Target, a bacterial addiction module toxin of the HicA family: MPSINNISWKLFEKFVVHIGCVFVRQKGSHRMFFKSGLKQPIVIPCHSNKPLMPGVIRNNLKTLGMTPKEFLEIVRYL

Starting antibody Fv, numbered sequentially along each chain: VH: EVQLVQSGAEVKKPGESLKISCKGSGYDFASKWIGWVRQMPGKGLEWMGIIDLDDSDTRYSPSFQGQVTISADKSISTAYLQWSSLKASDTAMYYCARFRIFAGSYKFWGQGTLVTVSS VL: DIQMTQSPSSLSASVGDRVTITCRASQSIGMAVNWYQQKPGKAPKLLIYAIRVLNSGVPSRFSGSGSGTDFTLTISSLQPEDFATYYCQQSFDLPITFGQGTKVEVK

Here is the predicted structure of the unmutated complex.
């Protein structure tokens, strides 16, 4: 049962790749992805086995033009 | 609730200019991208481009680049589609729709604006 | 540009029939596939996004499936209000492209 409090960086990365984002580079512990139409890259911290902080997820979803509800609906099927 | 209201139907002659509008209302906390979609009589849907109402960042389909102008007026939440010189082949239904970048889907659509270009 | 090829272009069906519409992408597009219904004189209506997620208010008789390049919209038991034209659409990359449409007509 996915929750915004229980999303790993690997799961979030899988998600952005599946919607057409492409890996650009890694800077330190941050992996960066881009897709045509985005205002800024998607930035995913990759240094922890802990779930991503919800604020990180919400900021990236805002860049994607996506609500947390829509995200959780999609993630259930990954 | 997001609503998109388009300007009324247009009957024009070849060579005339035209600017049609798409006014948005309601709350949208995700994005303010508006897309334009053409549908020629009896034909399918064709993506023309998208514009961000907040900063007018505009992306065109290669098929429509240089053929139309997509613009916006943020102060009235309105996107525009504009021709400097209409052709008979521009006769079509034109839809605006709220674009969701992540899925690239169009959830909210205007009612359409029929443009008829004839001599 | 990513091309979306729908089949069939049209089909005749009766109320209660199971209807299957397919869409093939010219390259792998992950989960970036959406489906729309359009009735004459009306704007398209989003049915399904991300291959299989039903949009709010869409009846459960509609389902989506597929992966890679091959995707399917299924109507498990056709209802009178389902006679319409259906479009697939990819959003993996710009330009956004639609399939040519599938008209579902009464038999």
């Amino acid at each position: 049962m996915p929750s915004i409090n229980n999303i790993s960086w690997k799961l979030f990365e899988k998600f952005v790749v599946h919607i057409g984002c492409v890996f650009v580079r890694q800077k330190g512990s941050h992996r960066m992805f881009f897709k045509s139409g985005l205002k800024q890259p998607i930035v995913i911290p990759c240094h922890s086995n802990k779930p991503l902080m919800p604020g990180v997820i919400r900021n990236n979803l805002k860049t994607l033009g996506m609500t947390p509800k829509e995200f959780l609906e999609i993630v259930r099927y990954l | 609730e997001v609503q998109l209201v388009q300007s009324g139907a247009e009957v024009k002659k070849p060579g005339e200019s035209l600017k049609i509008s798409c006014k948005g209302s309601g709350y949208d906390f995700a994005s303010k991208w508006i897309g334009w979609v053409r549908q020629m009589p009896g034909k399918g849907l064709e993506w023309m481009g998208i514009i961000d109402l907040d900063d007018s960042d505009t992306r065109y389909s290669p098929s429509f680049q240089g053929q139309v102008t997509i613009s916006a007026d943020k102060s009235i939440s309105t996107a525009y589609l504009q021709w400097s010189s209409l052709k008979a082949s521009d006769t079509a239904m034109y839809y605006c729709a709220r674009f969701r970048i992540f899925a690239g889907s169009y959830k909210f659509w205007g009612q359409g604006t029929l443009v008829t270009v004839s001599s | 540009d990513i091309q979306m090829t729908q089949s069939p272009s049209s089909l005749s069906a009766s109320v209660g029939d199971r209807v299957t519409i397919t869409c093939r992408a010219s390259q792998s597009i992950g989960m970036a596939v959406n489906w729309y219904q359009q009735k004459p004189g009306k704007a398209p209506k989003l049915l399904i996004y991300a291959i299989r997620v039903l949009n709010s208010g869409v009846p459960s008789r509609f389902s989506g499936s597929g992966s890679g390049t091959d995707f399917t919209l299924t109507i498990s038991s056709l209802q009178p209000e389902d006679f319409a034209t259906y479009y697939c659409q990819q959003s993996f990359d710009l330009p956004i492209t639609f399939g040519q449409g599938t008209k579902v007509e009464v038999k």

All structures and effects were computed by comparing predicted interfaces, not measured.

## Trial 1

The heavy chain received tyrosine in place of Asp52 (CDR-H2) and lysine in place of Arg100 (CDR-H3). The old residues formed salt bridges with the target's Lys39 and Glu70, respectively. The variant was predicted to match the reference, the best design so far, which remained the starting antibody. Lys100 kept its salt bridge, while Tyr52 only packed against Lys39. Two other heavy-chain aspartates, Asp55 and Asp57, may have been enough to balance that lysine.

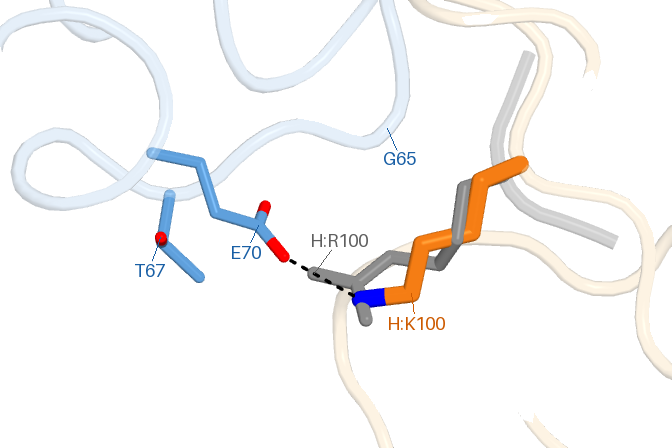
Lysine (orange) in place of heavy-chain Arg100 (gray), with target Gly65, Thr67 and Glu70 (blue). Each close-up shows one of several predicted models, with close polar atoms joined by dashes; the description keeps to bonds found in a majority of the models.

## Trial 2

The heavy chain took arginine in place of Trp33 (CDR-H1), which lay against target Lys39, and tyrosine in place of Asp55 (CDR-H2), which formed a salt bridge with it. Predicted affinity fell, and the pair was dropped. Arg33 hydrogen-bonded to the backbone of target Gly37 but brought a positive charge close to Lys39, while Tyr55 offered only packing. Adding repulsion while removing attraction probably explained the loss.

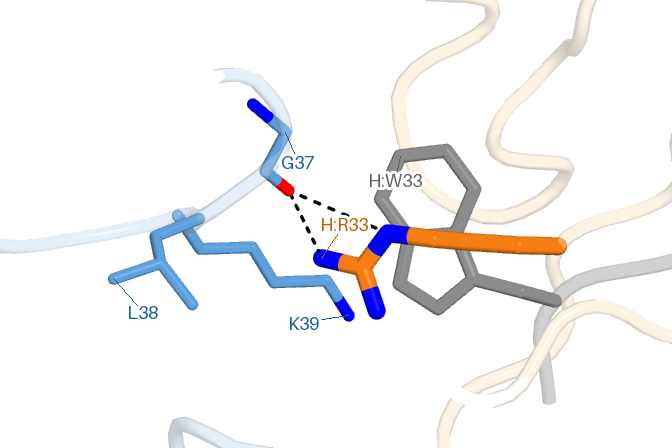
Arginine in place of heavy-chain Trp33, with target Gly37, Leu38 and Lys39.

## Trial 3

Threonine went in place of heavy-chain Phe29 (CDR-H1), which had no stable target contact, and aspartate in place of heavy-chain Ile101 (CDR-H3), which grazed target Lys35, Gly37 and Leu64. Modelled binding was neither tighter nor looser, so the reference stood. Thr29 stayed out of contact. Asp101 packed against target Met66 but sat near the like-charged Glu70, effects that may have cancelled.

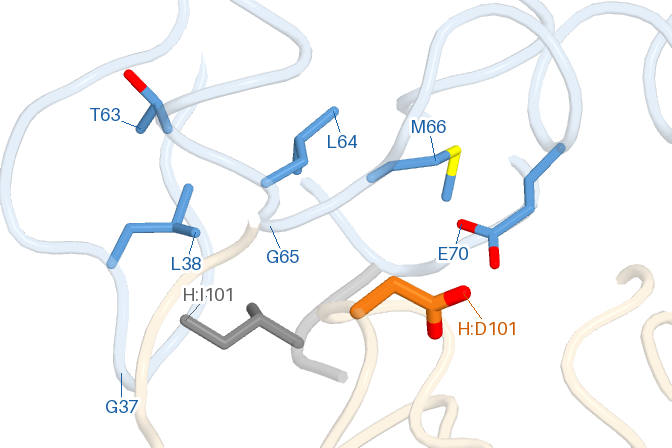
Aspartate in place of heavy-chain Ile101, with nearby target residues including Leu64, Met66 and Glu70.

## Trial 4

Alanine was tried in place of light-chain Ile51, a CDR-L2 residue with no consistent target contact. The prediction was a neutral change, and it was not kept. Ala51 made no steady contact either, which likely explained the result despite some contacts shifting elsewhere.

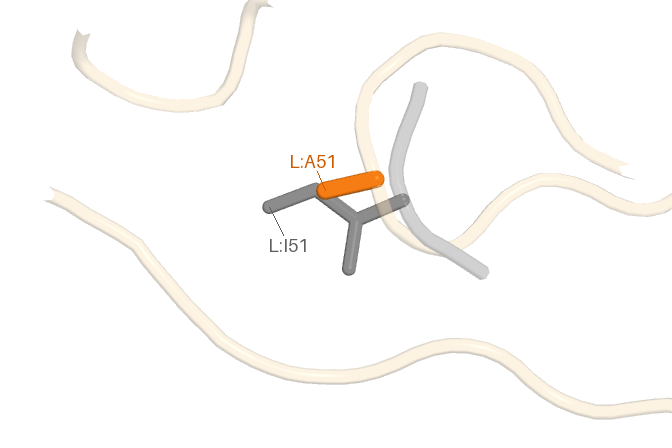
Alanine in place of light-chain Ile51, with no target residue close enough to draw.

## Trial 5

The light chain received histidine in place of Met31 (CDR-L1) and aspartate in place of framework Tyr49. Met31 had a backbone-to-backbone hydrogen bond with target His18 and rested against His18, Ile19, Ile74 and Leu78. Tyr49 also touched Ile74. Introducing the pair decreased predicted affinity, and it was discarded. The variant could not be placed reliably on the target. Polar groups may have suited this largely hydrophobic patch poorly, particularly an acid near target Glu70 and Glu73.

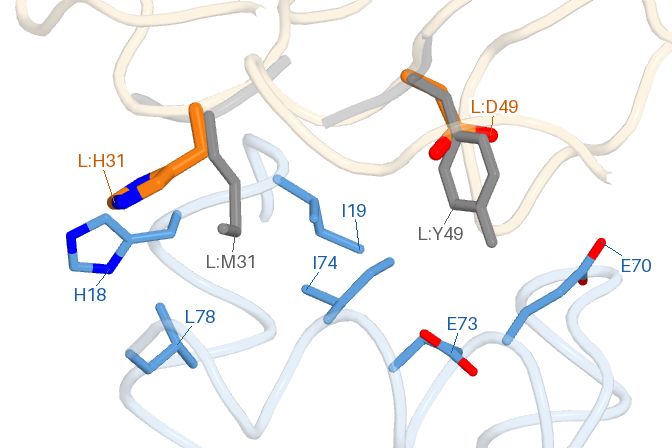
Histidine and aspartate in place of light-chain Met31 and Tyr49, overlaid on the reference pose near target His18, Ile19, Glu70 and Ile74.

## Trial 6

Tyrosine went in place of heavy-chain Arg100, the salt-bridge partner of target Glu70, and glutamate in place of light-chain Ser91 (CDR-L3), whose backbone hydrogen-bonded to target Lys35. Computed affinity improved, and this variant became the reference. Tyr100 packed against target Thr67 and Glu70, heavy-chain Lys107 took over the salt bridge, and Glu91 kept the backbone bond. Adding ring packing while still pairing Glu70 may have helped, though neither mutation was tested alone.

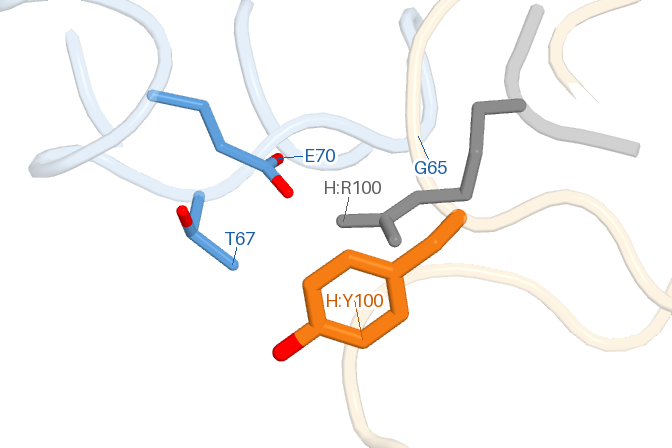
Tyrosine in place of heavy-chain Arg100, with target Gly65, Thr67 and Glu70.

## Trial 7

The heavy chain took threonine in place of Ala30 (CDR-H1), which brushed target Gly65 and Met66, and aspartate in place of Tyr100, which lay against target Thr67 and Glu70. The variant was predicted to underperform the reference by a wide margin and was set aside. No dependable binding arrangement emerged. Trading a ring for a negative charge beside Glu70 was a plausible cause, but Thr30 could have contributed.

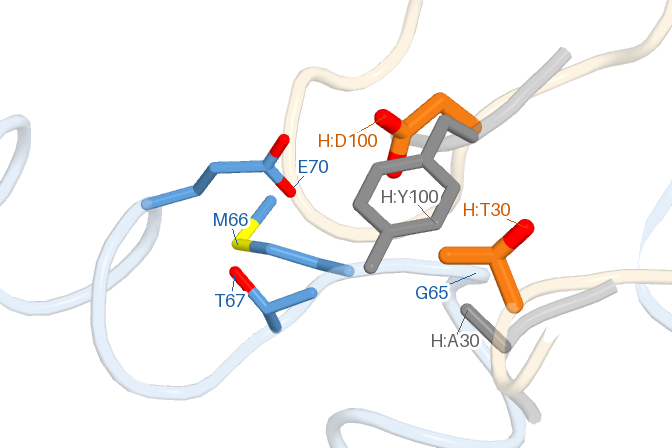
Aspartate and threonine in place of heavy-chain Tyr100 and Ala30, overlaid on the reference pose near target Gly65, Met66, Thr67 and Glu70.

## Trial 8

Glutamine went in place of heavy-chain Asp55, which paired with target Lys39, and valine in place of light-chain Phe92 (CDR-L3). That phenylalanine covered target Ile19 and Gly20, and its backbone hydrogen-bonded to Lys35. The result was a large loss of predicted affinity, leaving the reference unchanged. The modelled placement was too uncertain to read contacts from. Losing the charge, the broad ring, or both could have been responsible.

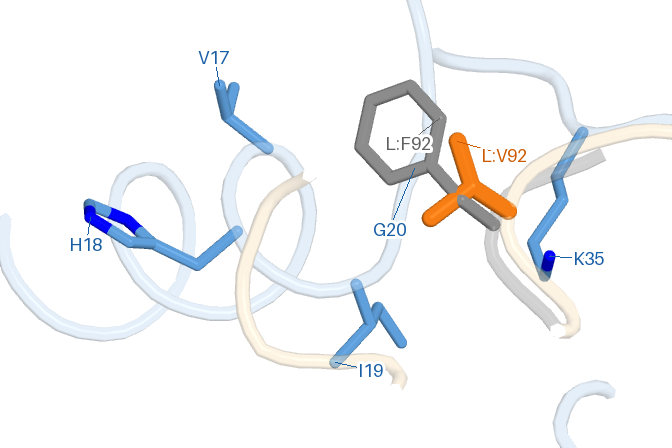
Valine in place of light-chain Phe92, overlaid on the reference pose near target Ile19, Gly20 and Lys35.

## Trial 9

The light chain received phenylalanine in place of Tyr49, which touched target Ile74, and glutamine in place of Phe92, which covered target Ile19 and Gly20. Modelled binding became much looser, and the pair was rejected. Phe49 still touched Ile74. Gln92 kept the bond to target Lys35 and added one to the Gly20 backbone, but no longer packed on Ile19. Heavy-chain Phe102 also shifted, losing target Ile19, Leu64 and Met66 for Lys35 and Leu38. A new hydrogen bond apparently could not make up for the disturbed hydrophobic packing.

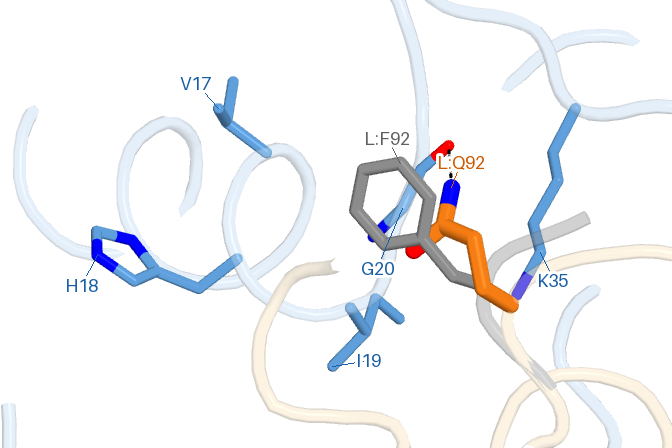
Glutamine in place of light-chain Phe92, with target His18, Ile19, Gly20 and Lys35.

## Trial 10

Isoleucine was tried in place of light-chain Met31, which contacted target His18, Ile19, Ile74 and Leu78. The prediction was an improvement, and Ile31 joined the reference. It kept the backbone bond to His18 and all the packing except that on Ile74, so the contacts alone did not explain the gain. A branched, less flexible side chain may have settled more readily onto this hydrophobic surface.

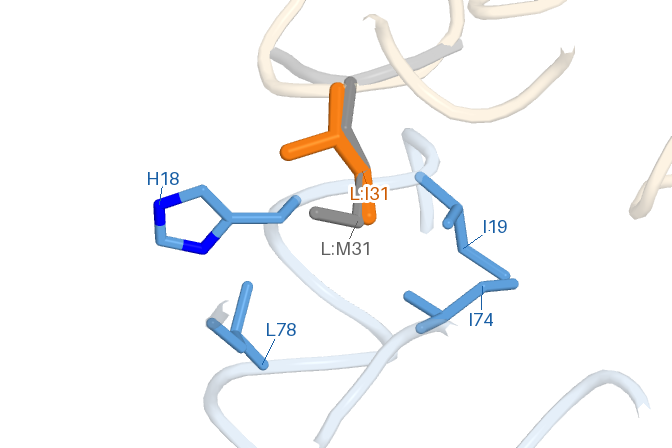
Isoleucine in place of light-chain Met31, with target His18, Ile19, Ile74 and Leu78.

## Trial 11

Histidine went in place of heavy-chain Tyr100, which now rested on target Gly65, and serine in place of light-chain Ala50 (CDR-L2), which touched target Ile74. The mutations sharply decreased predicted affinity and were not retained. The variant had no trustworthy modelled position. A hydroxyl against Ile74 or a smaller, more polar ring at position 100 might have been at fault.

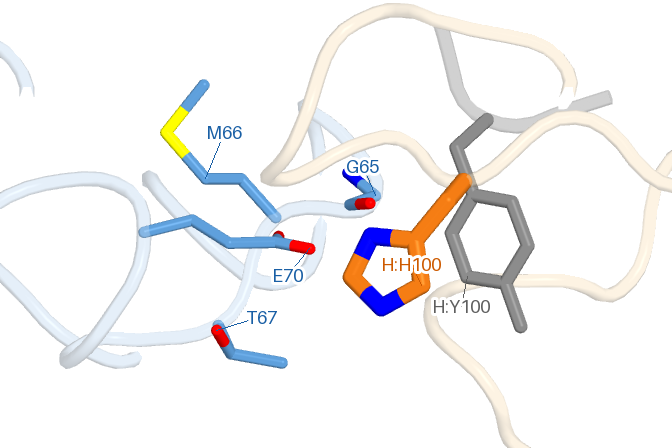
Histidine in place of heavy-chain Tyr100, overlaid on the reference pose near target Gly65, Met66, Thr67 and Glu70.

## Trial 12

Serine went in place of heavy-chain Ile101, now against target Lys35, Gly37 and Leu38, and leucine in place of light-chain Ile31, which contacted target His18, Ile19 and Leu78. Computed affinity was essentially unaltered, and the reference stayed. Ser101 instead packed on target Leu64 and formed a backbone bond with it. Leu31 kept His18 and Ile19 while exchanging Leu78 for Ile74. Each position seemed to find substitute contacts.

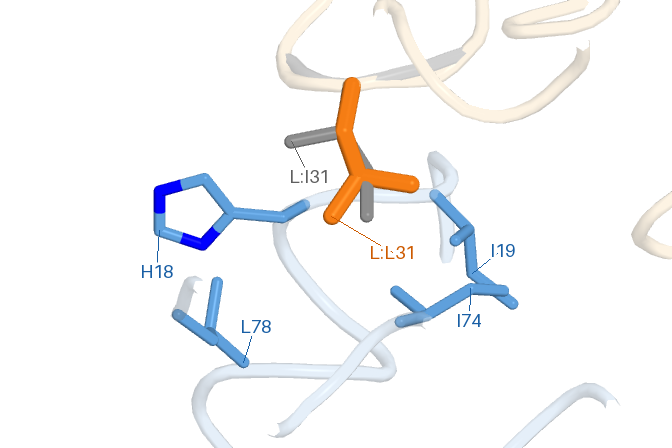
Leucine in place of light-chain Ile31, with target His18, Ile19, Ile74 and Leu78.

## Trial 13

Arginine returned in place of heavy-chain Tyr100, which lay on target Gly65, and glycine went in place of light-chain Glu91, whose backbone bonded to target Lys35. This variant was predicted to outbind the reference and replaced it. Arg100 reclaimed the Glu70 salt bridge from heavy-chain Lys107 and hydrogen-bonded to the Gly65 backbone. Gly91 kept its bond to Lys35, and the backbones of heavy-chain Ile101 and Phe102 gained bonds to that same residue. Removing the side chain at 91 may have let CDR-H3 close around Lys35, although the two mutations' shares could not be separated.

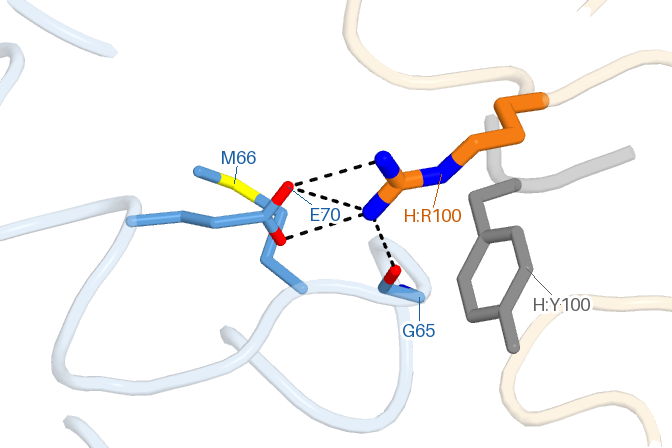
Arginine in place of heavy-chain Tyr100, with target Gly65, Met66 and Glu70.

## Trial 14

Arginine went in place of heavy-chain Lys107 (CDR-H3), which no longer had a steady target contact, and valine in place of light-chain Ile29 (CDR-L1), which grazed target His18. Predicted affinity was level with the reference, so neither was adopted. Arg107 stayed out of contact and Val29 still only skimmed His18, consistent with conservative changes at the edge of the interface.

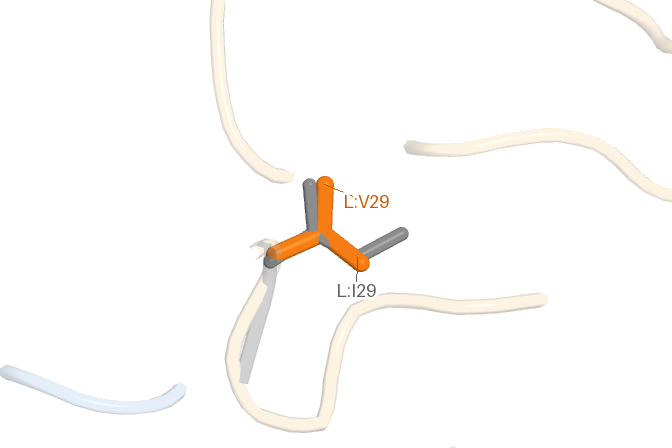
Valine in place of light-chain Ile29, with no target residue close enough to draw.

## Trial 15

Valine was tried in place of heavy-chain Phe102 (CDR-H3), which packed on target Leu64, Met66 and Ile74 and bonded through its backbone to Lys35. Modelled binding was far looser, and Phe102 stayed. Val102 still touched Leu64 and Met66 but lost Ile74 and the hydrogen bond, and heavy-chain Ile101 stopped packing on Lys35. Valine was probably too short to span this hydrophobic site and hold the loop in position.

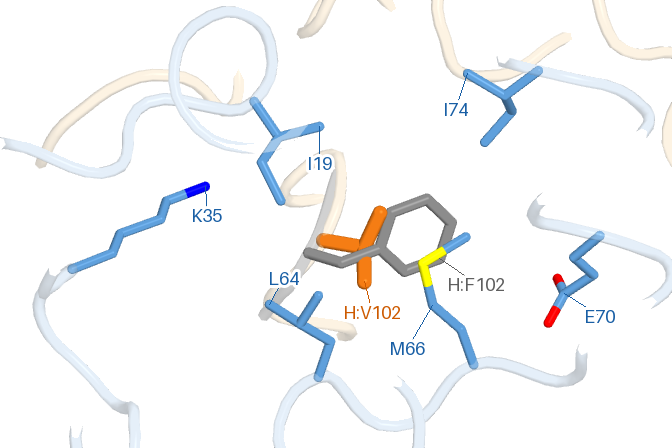
Valine in place of heavy-chain Phe102, with target residues including Lys35, Leu64, Met66 and Ile74.

## The resulting design

The best design came from trial 13: VH: EVQLVQSGAEVKKPGESLKISCKGSGYDFASKWIGWVRQMPGKGLEWMGIIDLDDSDTRYSPSFQGQVTISADKSISTAYLQWSSLKASDTAMYYCARFRIFAGSYKFWGQGTLVTVSS VL: DIQMTQSPSSLSASVGDRVTITCRASQSIGIAVNWYQQKPGKAPKLLIYAIRVLNSGVPSRFSGSGSGTDFTLTISSLQPEDFATYYCQQGFDLPITFGQGTKVEVK

Its interface was modelled confidently, and it was predicted to bind far better than the starting antibody. With heavy-chain Arg100 restored, it differed only by isoleucine in place of light-chain Met31 and glycine in place of light-chain Ser91.

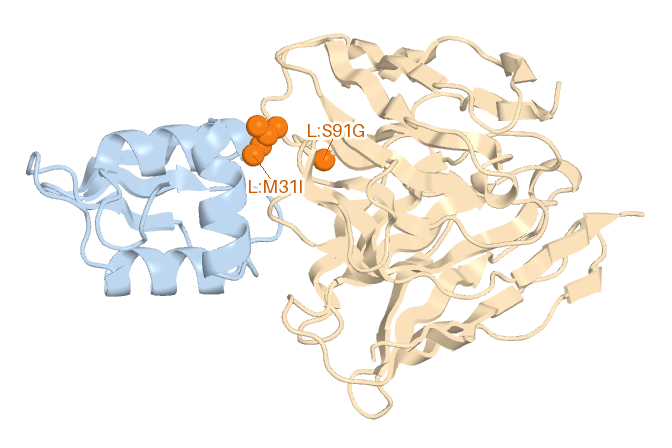
The final complex, with the target pale blue, the binder pale orange and side chains that differ from the start as orange spheres.

## What the predictions favored

The predictions favored nonpolar cover for the target's hydrophobic surface. Single mutations supported a large ring at heavy-chain 102, spanning target Leu64, Met66 and Ile74, and isoleucine at light-chain 31, against target Phe15, His18 and Ile19. Paired mutations suggested also keeping light-chain Phe92 over target Ile19 and Gly20, and light-chain Tyr49 and Ala50 near target Glu70 and Ile74.

Target Lys35 was held by backbone hydrogen bonds from heavy-chain 101 and 102 and light-chain 91, where glycine sufficed. Target Lys39 was met by heavy-chain Asp52 and Asp55, of which Asp52 appeared more replaceable. Target Glu70 had a positive partner in every reference, finally heavy-chain Arg100.

The changes to avoid, on these predictions, were shrinking heavy-chain Phe102 and, less certainly because they came in pairs, losing the light-chain Phe92 ring, putting polar side chains beside target Ile74, or placing a positive charge at heavy-chain 33 or a negative one at heavy-chain 100.